The target is a resolvase/invertase-type recombinase catalytic domain-containing protein from Paenibacillus.

Target sequence: MRIGYLRAKRKKELEEFLKVVDIEEVYFDLTDEFSFSVGTQLSSLLQKLTSADKLTIRGLKDVADNVAELSSFLRIIQNASVDLNLLDEADGSMLLSPQGIEGILYLEHFIKSKDEIQALRSKKLGRPLQNYPDGFYETYLSYCEKESKAADAALRLGVSEKRFYQMVRLFEV

Starting binder: MKFNKEFRERLEELFRELEKEKDKEKRRELLEKFRKENYDVLKDEKPKAFFQVLEAVFKLYFN

Predicted structure:
């Protein structure tokens, strides 16, 4: 199956990705931060991928925030023999070889601030409005198509109407 | 991937410069300069593979 995945913050990112020709199914997480504890669409997808699948992603920053996460992702893809297509790379084939994964791990040793970078990403301050609640996109579509009112949408998501409008404005930027 | 001591020192200097530089465009210039100066040092398919890996790490941490 031809599958796409992205980690999106804004509606336009999702819409632009959905215009990619030859994708049959898309998985996405609506957040600017990915953690394995909250990236449920990526985790679910990685558990089902087989050699019959072609996975298209925009780039490696959609699936990993550090080398440890990147190497884990690449090992899963390699072990399942998934056809990986990177939109931001002309040829990513060496990244899927054992030598490519070893090279990524080797180069990490030269990054002296890697622990500091990871700490900042784990503890981003002032970003609760960037984390969309589960079911936001489906609720958003129902609201836009006038199948539900803002009050019903907010109740479904467990947020105030004011917060719901703020998330809609942020998503539509 | 393992390289001689001289090349490892060049890698250390590259990453040290990348960590100091705050401007994304200047970071890209540092990488391209390193690529240009060091591509011929790696005389086989290793330069292509190595620079693909280096590009991936750069995009992850410095792009």

Every structure and outcome here is computed rather than measured, so all statements about binding are predictions.

Problem. How does the starting binder, our first parent, fare with E12A, V53M and L60I?

Solution. The mutant is far inferior by the score and has no reliable pose. In the parent, E12 touches target F110, V53 meets target G100, G103 and I104, and L60 meets target V67 and L70. No single change can be blamed.

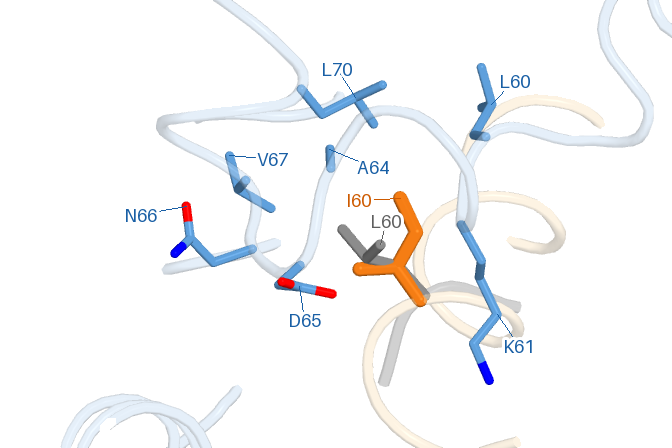
L60I on the parent's pose near target V67 and L70, with the old side chain gray, the new orange and target residues blue. The close-ups each come from a single predicted structure, whose polar contacts are dashed; only those that persist from model to model count as bonds in the text.

Problem. What do A56E, K59F and Y61D do?

Solution. They leave the mutant far inferior, with no trustworthy placement. Acids replace A56, beside target L95, and Y61, against target V67 and I111, while K59's salt bridges to target D88 and E89 become impossible. Charge near greasy surfaces may be costly.

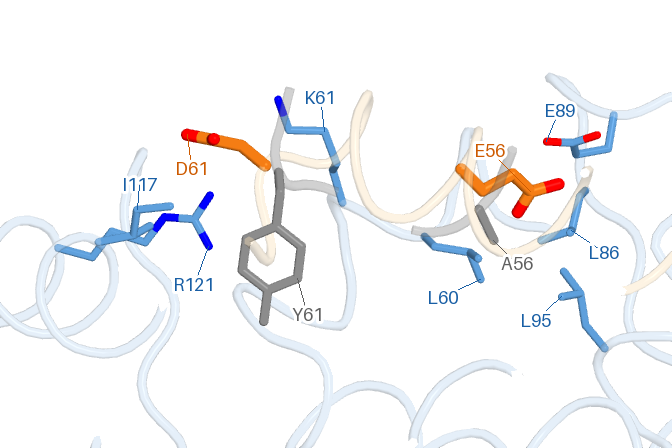
Y61D and A56E on the parent's pose, near target L60, L95 and I117.

Problem. Does the parent tolerate R8Y, F50L and V57I?

Solution. By the score this mutant is far inferior, and its pose is uncertain. The parent's R8 only grazes the target, but F50 and V57 both rest on target L107, where shape may matter as much as greasiness.

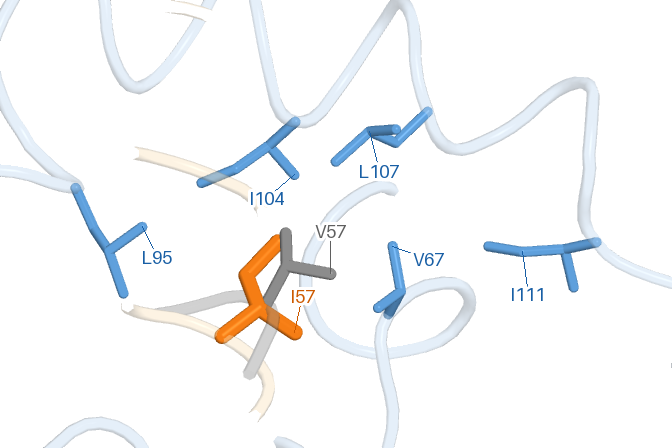
V57I near target I104 and L107.

Problem. What about Q52Y alone?

Solution. It is superior by the score and becomes the parent. Q52 hydrogen-bonds to the backbone of target D91 and touches target M94. Y52 lies against both, and its broad ring plausibly covers them better.

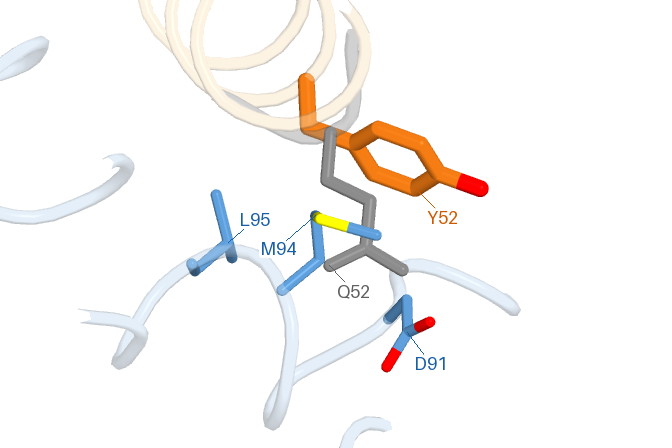
Q52Y with target D91, M94 and L95.

Problem. How do M1S, V53A and L60T compare?

Solution. The combination is far inferior, and no dependable pose emerges. All three side chains shrink, perhaps removing too much packing at once: M1 from target Q99, V53 from target I104 and L60 from target L70.

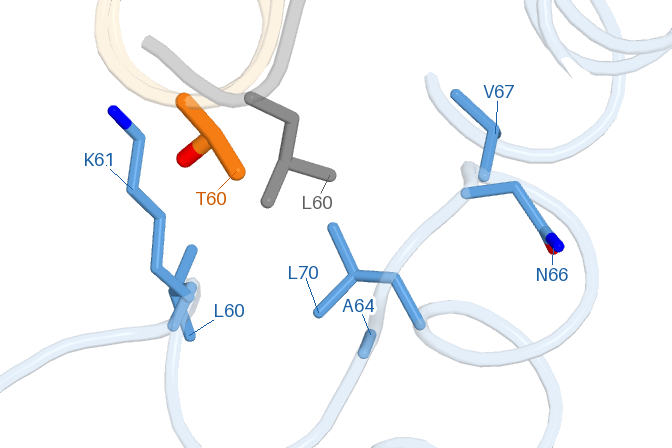
L60T near target K61, N66 and L70.

Problem. What follows from E12N, E19F and L54I?

Solution. A superior mutant results and takes over as parent. The pose shifts. N12 trades a salt bridge with target K114 for a hydrogen bond to target Y106, and residue 54 moves from target L107 to G103. Where E19 touched target I117 and L120, F19 covers target L107, F110 and I111, a greasy patch that should suit a ring. The changes share the credit.

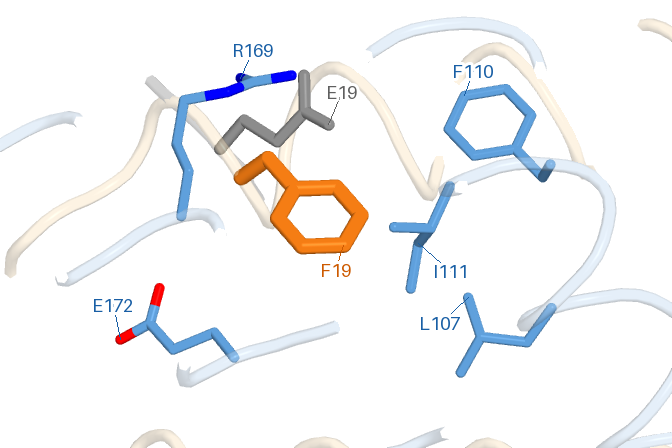
E19F near target L107, F110 and I111, with the old binder laid onto the new pose.

Problem. Where do F50S, A56S and F62L lead?

Solution. The score marks them inferior. F50 spans target Q99, E102, G103 and Y106, whereas S50 only hydrogen-bonds to the backbone of target Q99. The other two positions contribute little contact either way, so the missing ring is the likeliest cause.

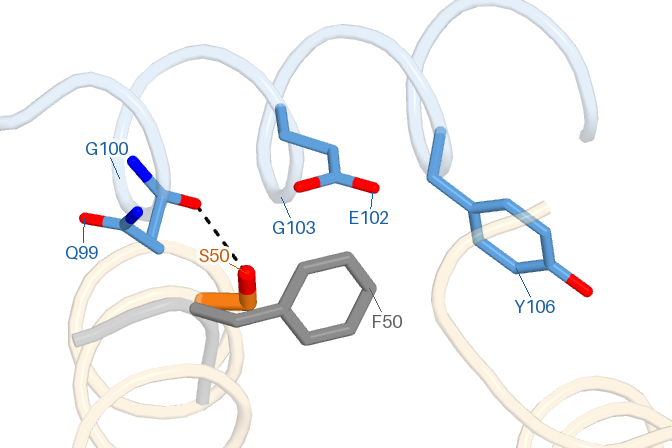
F50S with target Q99, G103 and Y106.

Problem. What is the effect of R8K, L60T and Y61F?

Solution. This mutant is superior by the score and is the new parent. K8, like R8, only brushes target Y106. T60 keeps the contact with target L60 and adds target K61. F61 gives up a hydrogen bond to the backbone of target A64 and contact with target N66, but reaches target L60 and K61 while keeping target L70. The pair may fit this patch more snugly, though neither is tested alone.

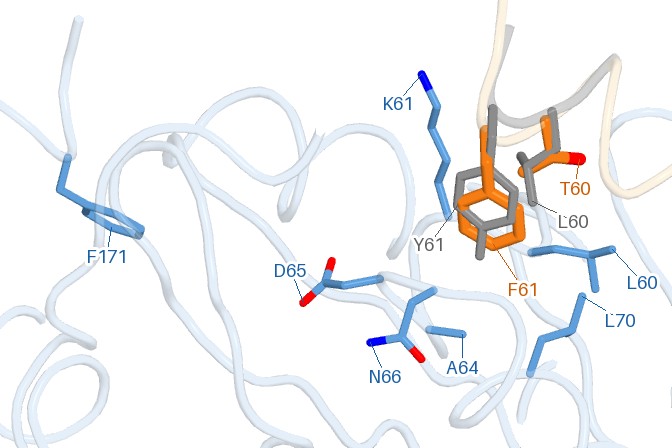
Y61F and L60T near target L60, K61, A64 and L70.

Problem. Does M1S matter by itself?

Solution. Mutant and parent are about level, so the parent stays. S1 loses M1's packing on target Q99 and its backbone hydrogen bond to target E102, which suggests both are dispensable.

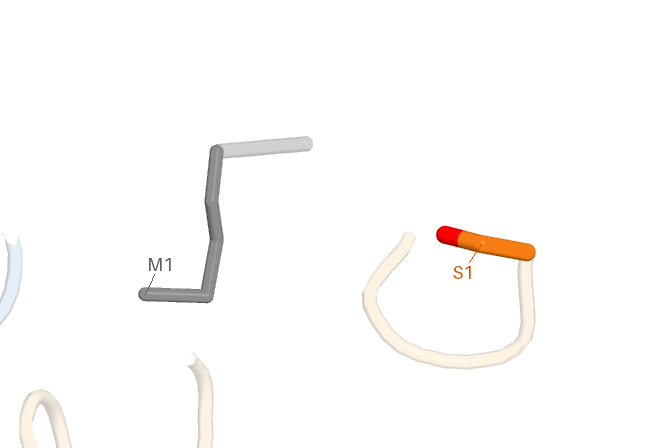
M1S, with the old binder laid onto the new pose and no target residue near enough to draw.

Problem. And V53A by itself?

Solution. The score is essentially unchanged, and V53 is retained. A53 keeps target G100 and I104 but loses target L95 and G103, so a smaller side chain seems adequate in this pose.

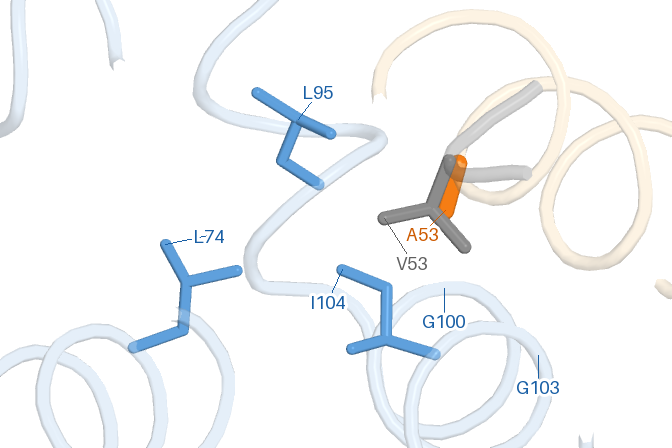
V53A among target L95, G100, G103 and I104.

Problem. What happens with L11E?

Solution. It is far inferior, with no credible pose. L11 packs against target Y106, and a charge there may disturb that contact or the binder's own helix packing.

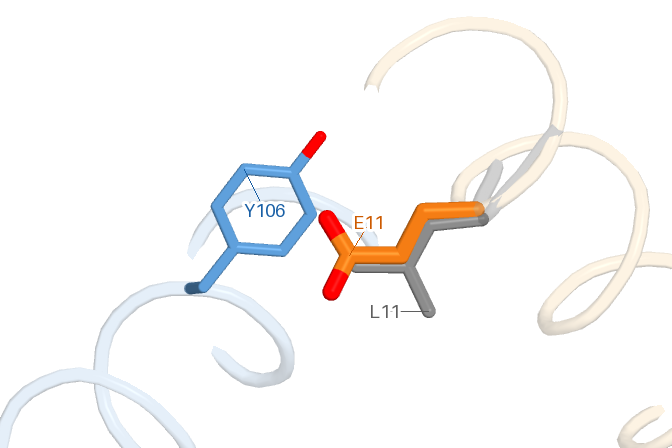
L11E on the parent's pose, beside target Y106.

Problem. How do K46D, V57A and F58L perform?

Solution. By the score they are far inferior. D46 only skims target Q99, where K46 packs. V57 and F58 both press on target L107, but A57 hardly reaches it and L58 makes no lasting contact. Uncovering that leucine probably contributes.

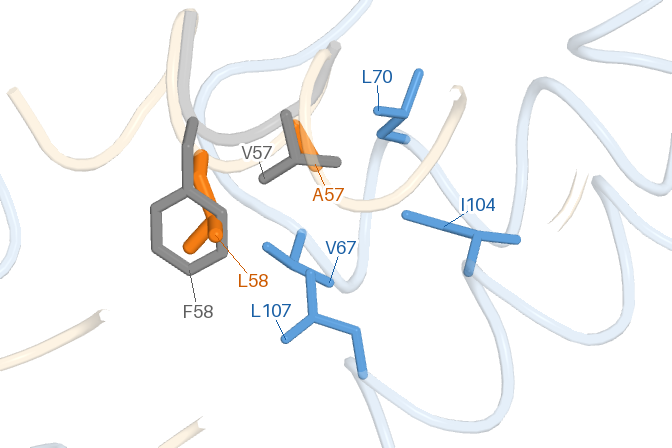
V57A and F58L near target I104 and L107.

Problem. What comes of M1S, R16S and K46D?

Solution. The mutant is inferior. S1 finds hydrogen bonds to target E102 and Y106, and S16 removes R16's like-charge approach to target K114. However, D46 loosens the contact with target Q99, and N12 loses its bond to target Y106. Since M1S alone is neutral, suspicion falls on the other two changes.

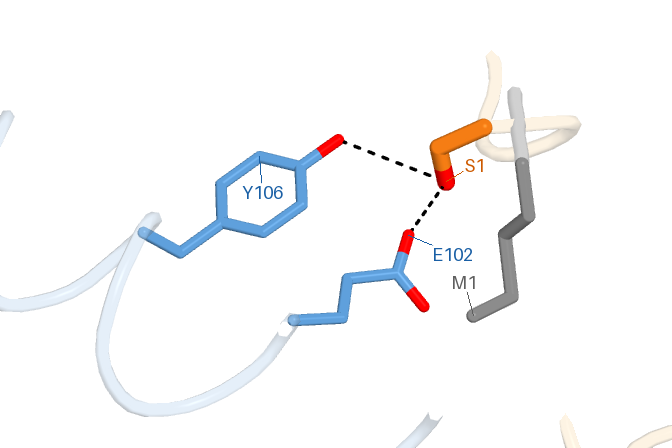
M1S near target E102 and Y106, with the old binder laid onto the new pose.

Problem. What about E17M, F19M and K46D?

Solution. Here the score is far inferior. Residue 17 has no stable target contact either way, and D46 swaps packing on target Q99 for a backbone hydrogen bond. M19 keeps target F110 and I111 but loses target L107 and I117, perhaps because a flexible chain covers less than a ring.

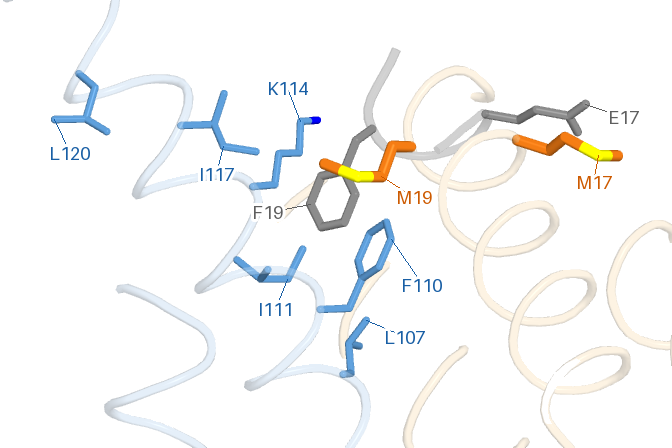
F19M and E17M near target L107, F110, I111 and I117.

Problem. How does the parent respond to R16E, I54L and T60V?

Solution. The result is inferior by the score. E16 gains a salt bridge with target K114, L54 adds target Y106 and L107, and V60 keeps T60's partners. These contacts do not explain the drop, although Y52 does lose its hydrogen bond to target D91.

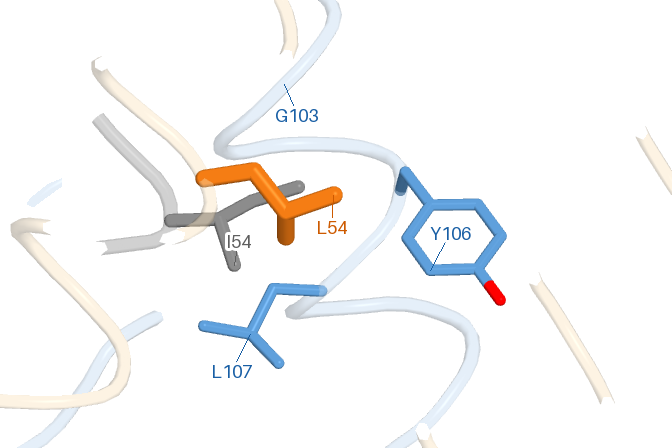
I54L with target G103, Y106 and L107.

Problem. What does F50H do?

Solution. It proves far inferior. H50 hydrogen-bonds to the backbone of target Q99 and G103 but loses F50's packing on target Y106. The site appears to prefer a nonpolar ring to added hydrogen bonds.

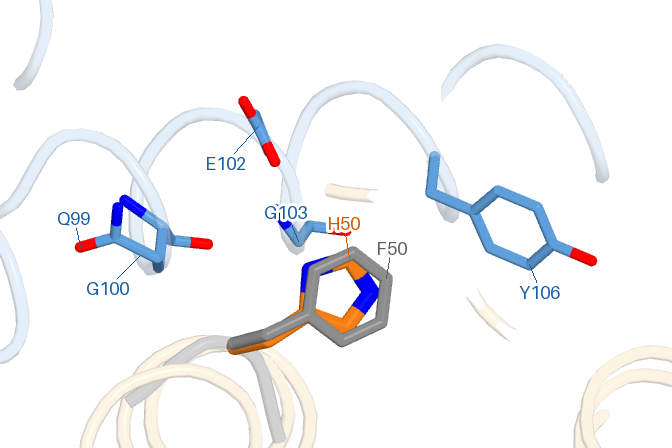
F50H with target Q99, G103 and Y106.

Problem. Does M1V make a difference?

Solution. The score is about even, and the parent stands. V1 reproduces M1's packing on target Q99 and its backbone bond to target E102.

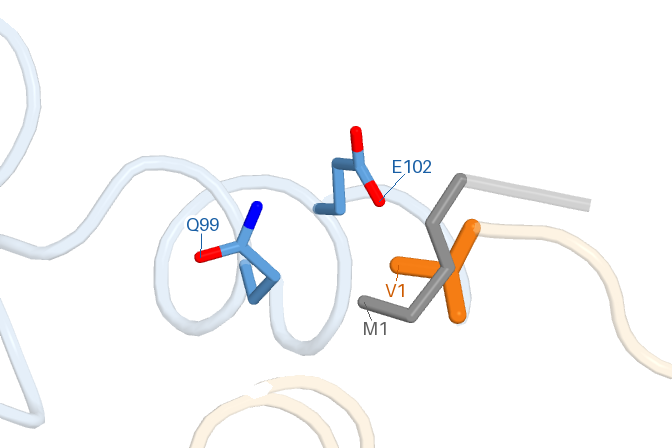
M1V beside target Q99 and E102.

Problem. What is the outcome of Y52F?

Solution. The mutant is far inferior by the score. In this parent, Y52 packs on target D91 and hydrogen-bonds to its backbone. F52 keeps target M94 and L95 but loses D91 entirely, so the hydroxyl probably anchors the ring.

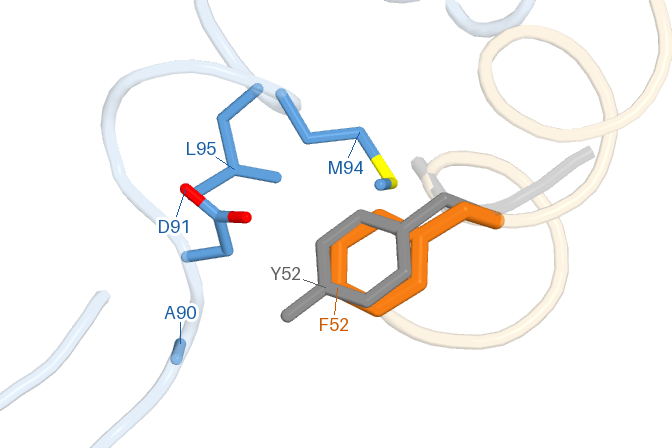
Y52F with target D91, M94 and L95.

The best design carries R8K, E12N, E19F, Q52Y, L54I, L60T and Y61F. It is far superior to the start by the score, and its interface is predicted with confidence.

Final binder: MKFNKEFKERLNELFRELFKEKDKEKRRELLEKFRKENYDVLKDEKPKAFFYVIEAVFKTFFN

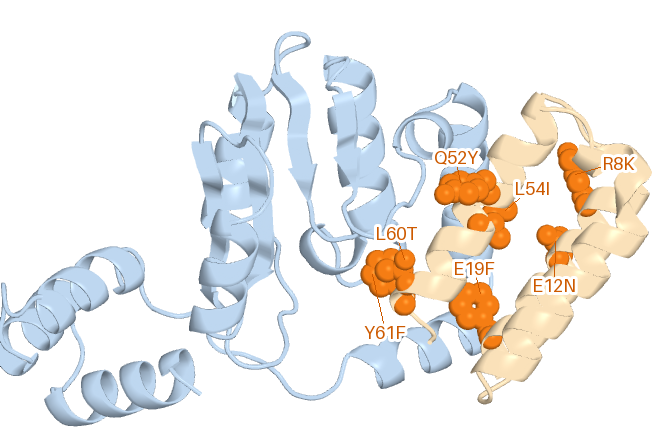
The final complex, with the target pale blue, the binder pale orange and side chains that differ from the start as orange spheres.

The predictions favor nonpolar cover for target Y106, L107, F110 and I111, supplied by L11, F15 and F19 on the binder's first helix and V57 and F58 on its third. Single changes give the firmest lessons: the binder wants leucine rather than an acid at 11, phenylalanine rather than histidine at 50 against target G103 and Y106, and tyrosine with its hydroxyl at 52 against target D91 and M94. Binder N12 and I54, and the T60 and F61 pair near target L60 and K61, are favored only as parts of combinations.

Binder position 1 is forgiving, and 53 accepts valine or alanine. The predictions argue against shrinking the side chains over target L107 and against trading ring packing for polar contacts. Binder K46D is also best avoided, since every mutant carrying it is inferior, though it is never tested alone.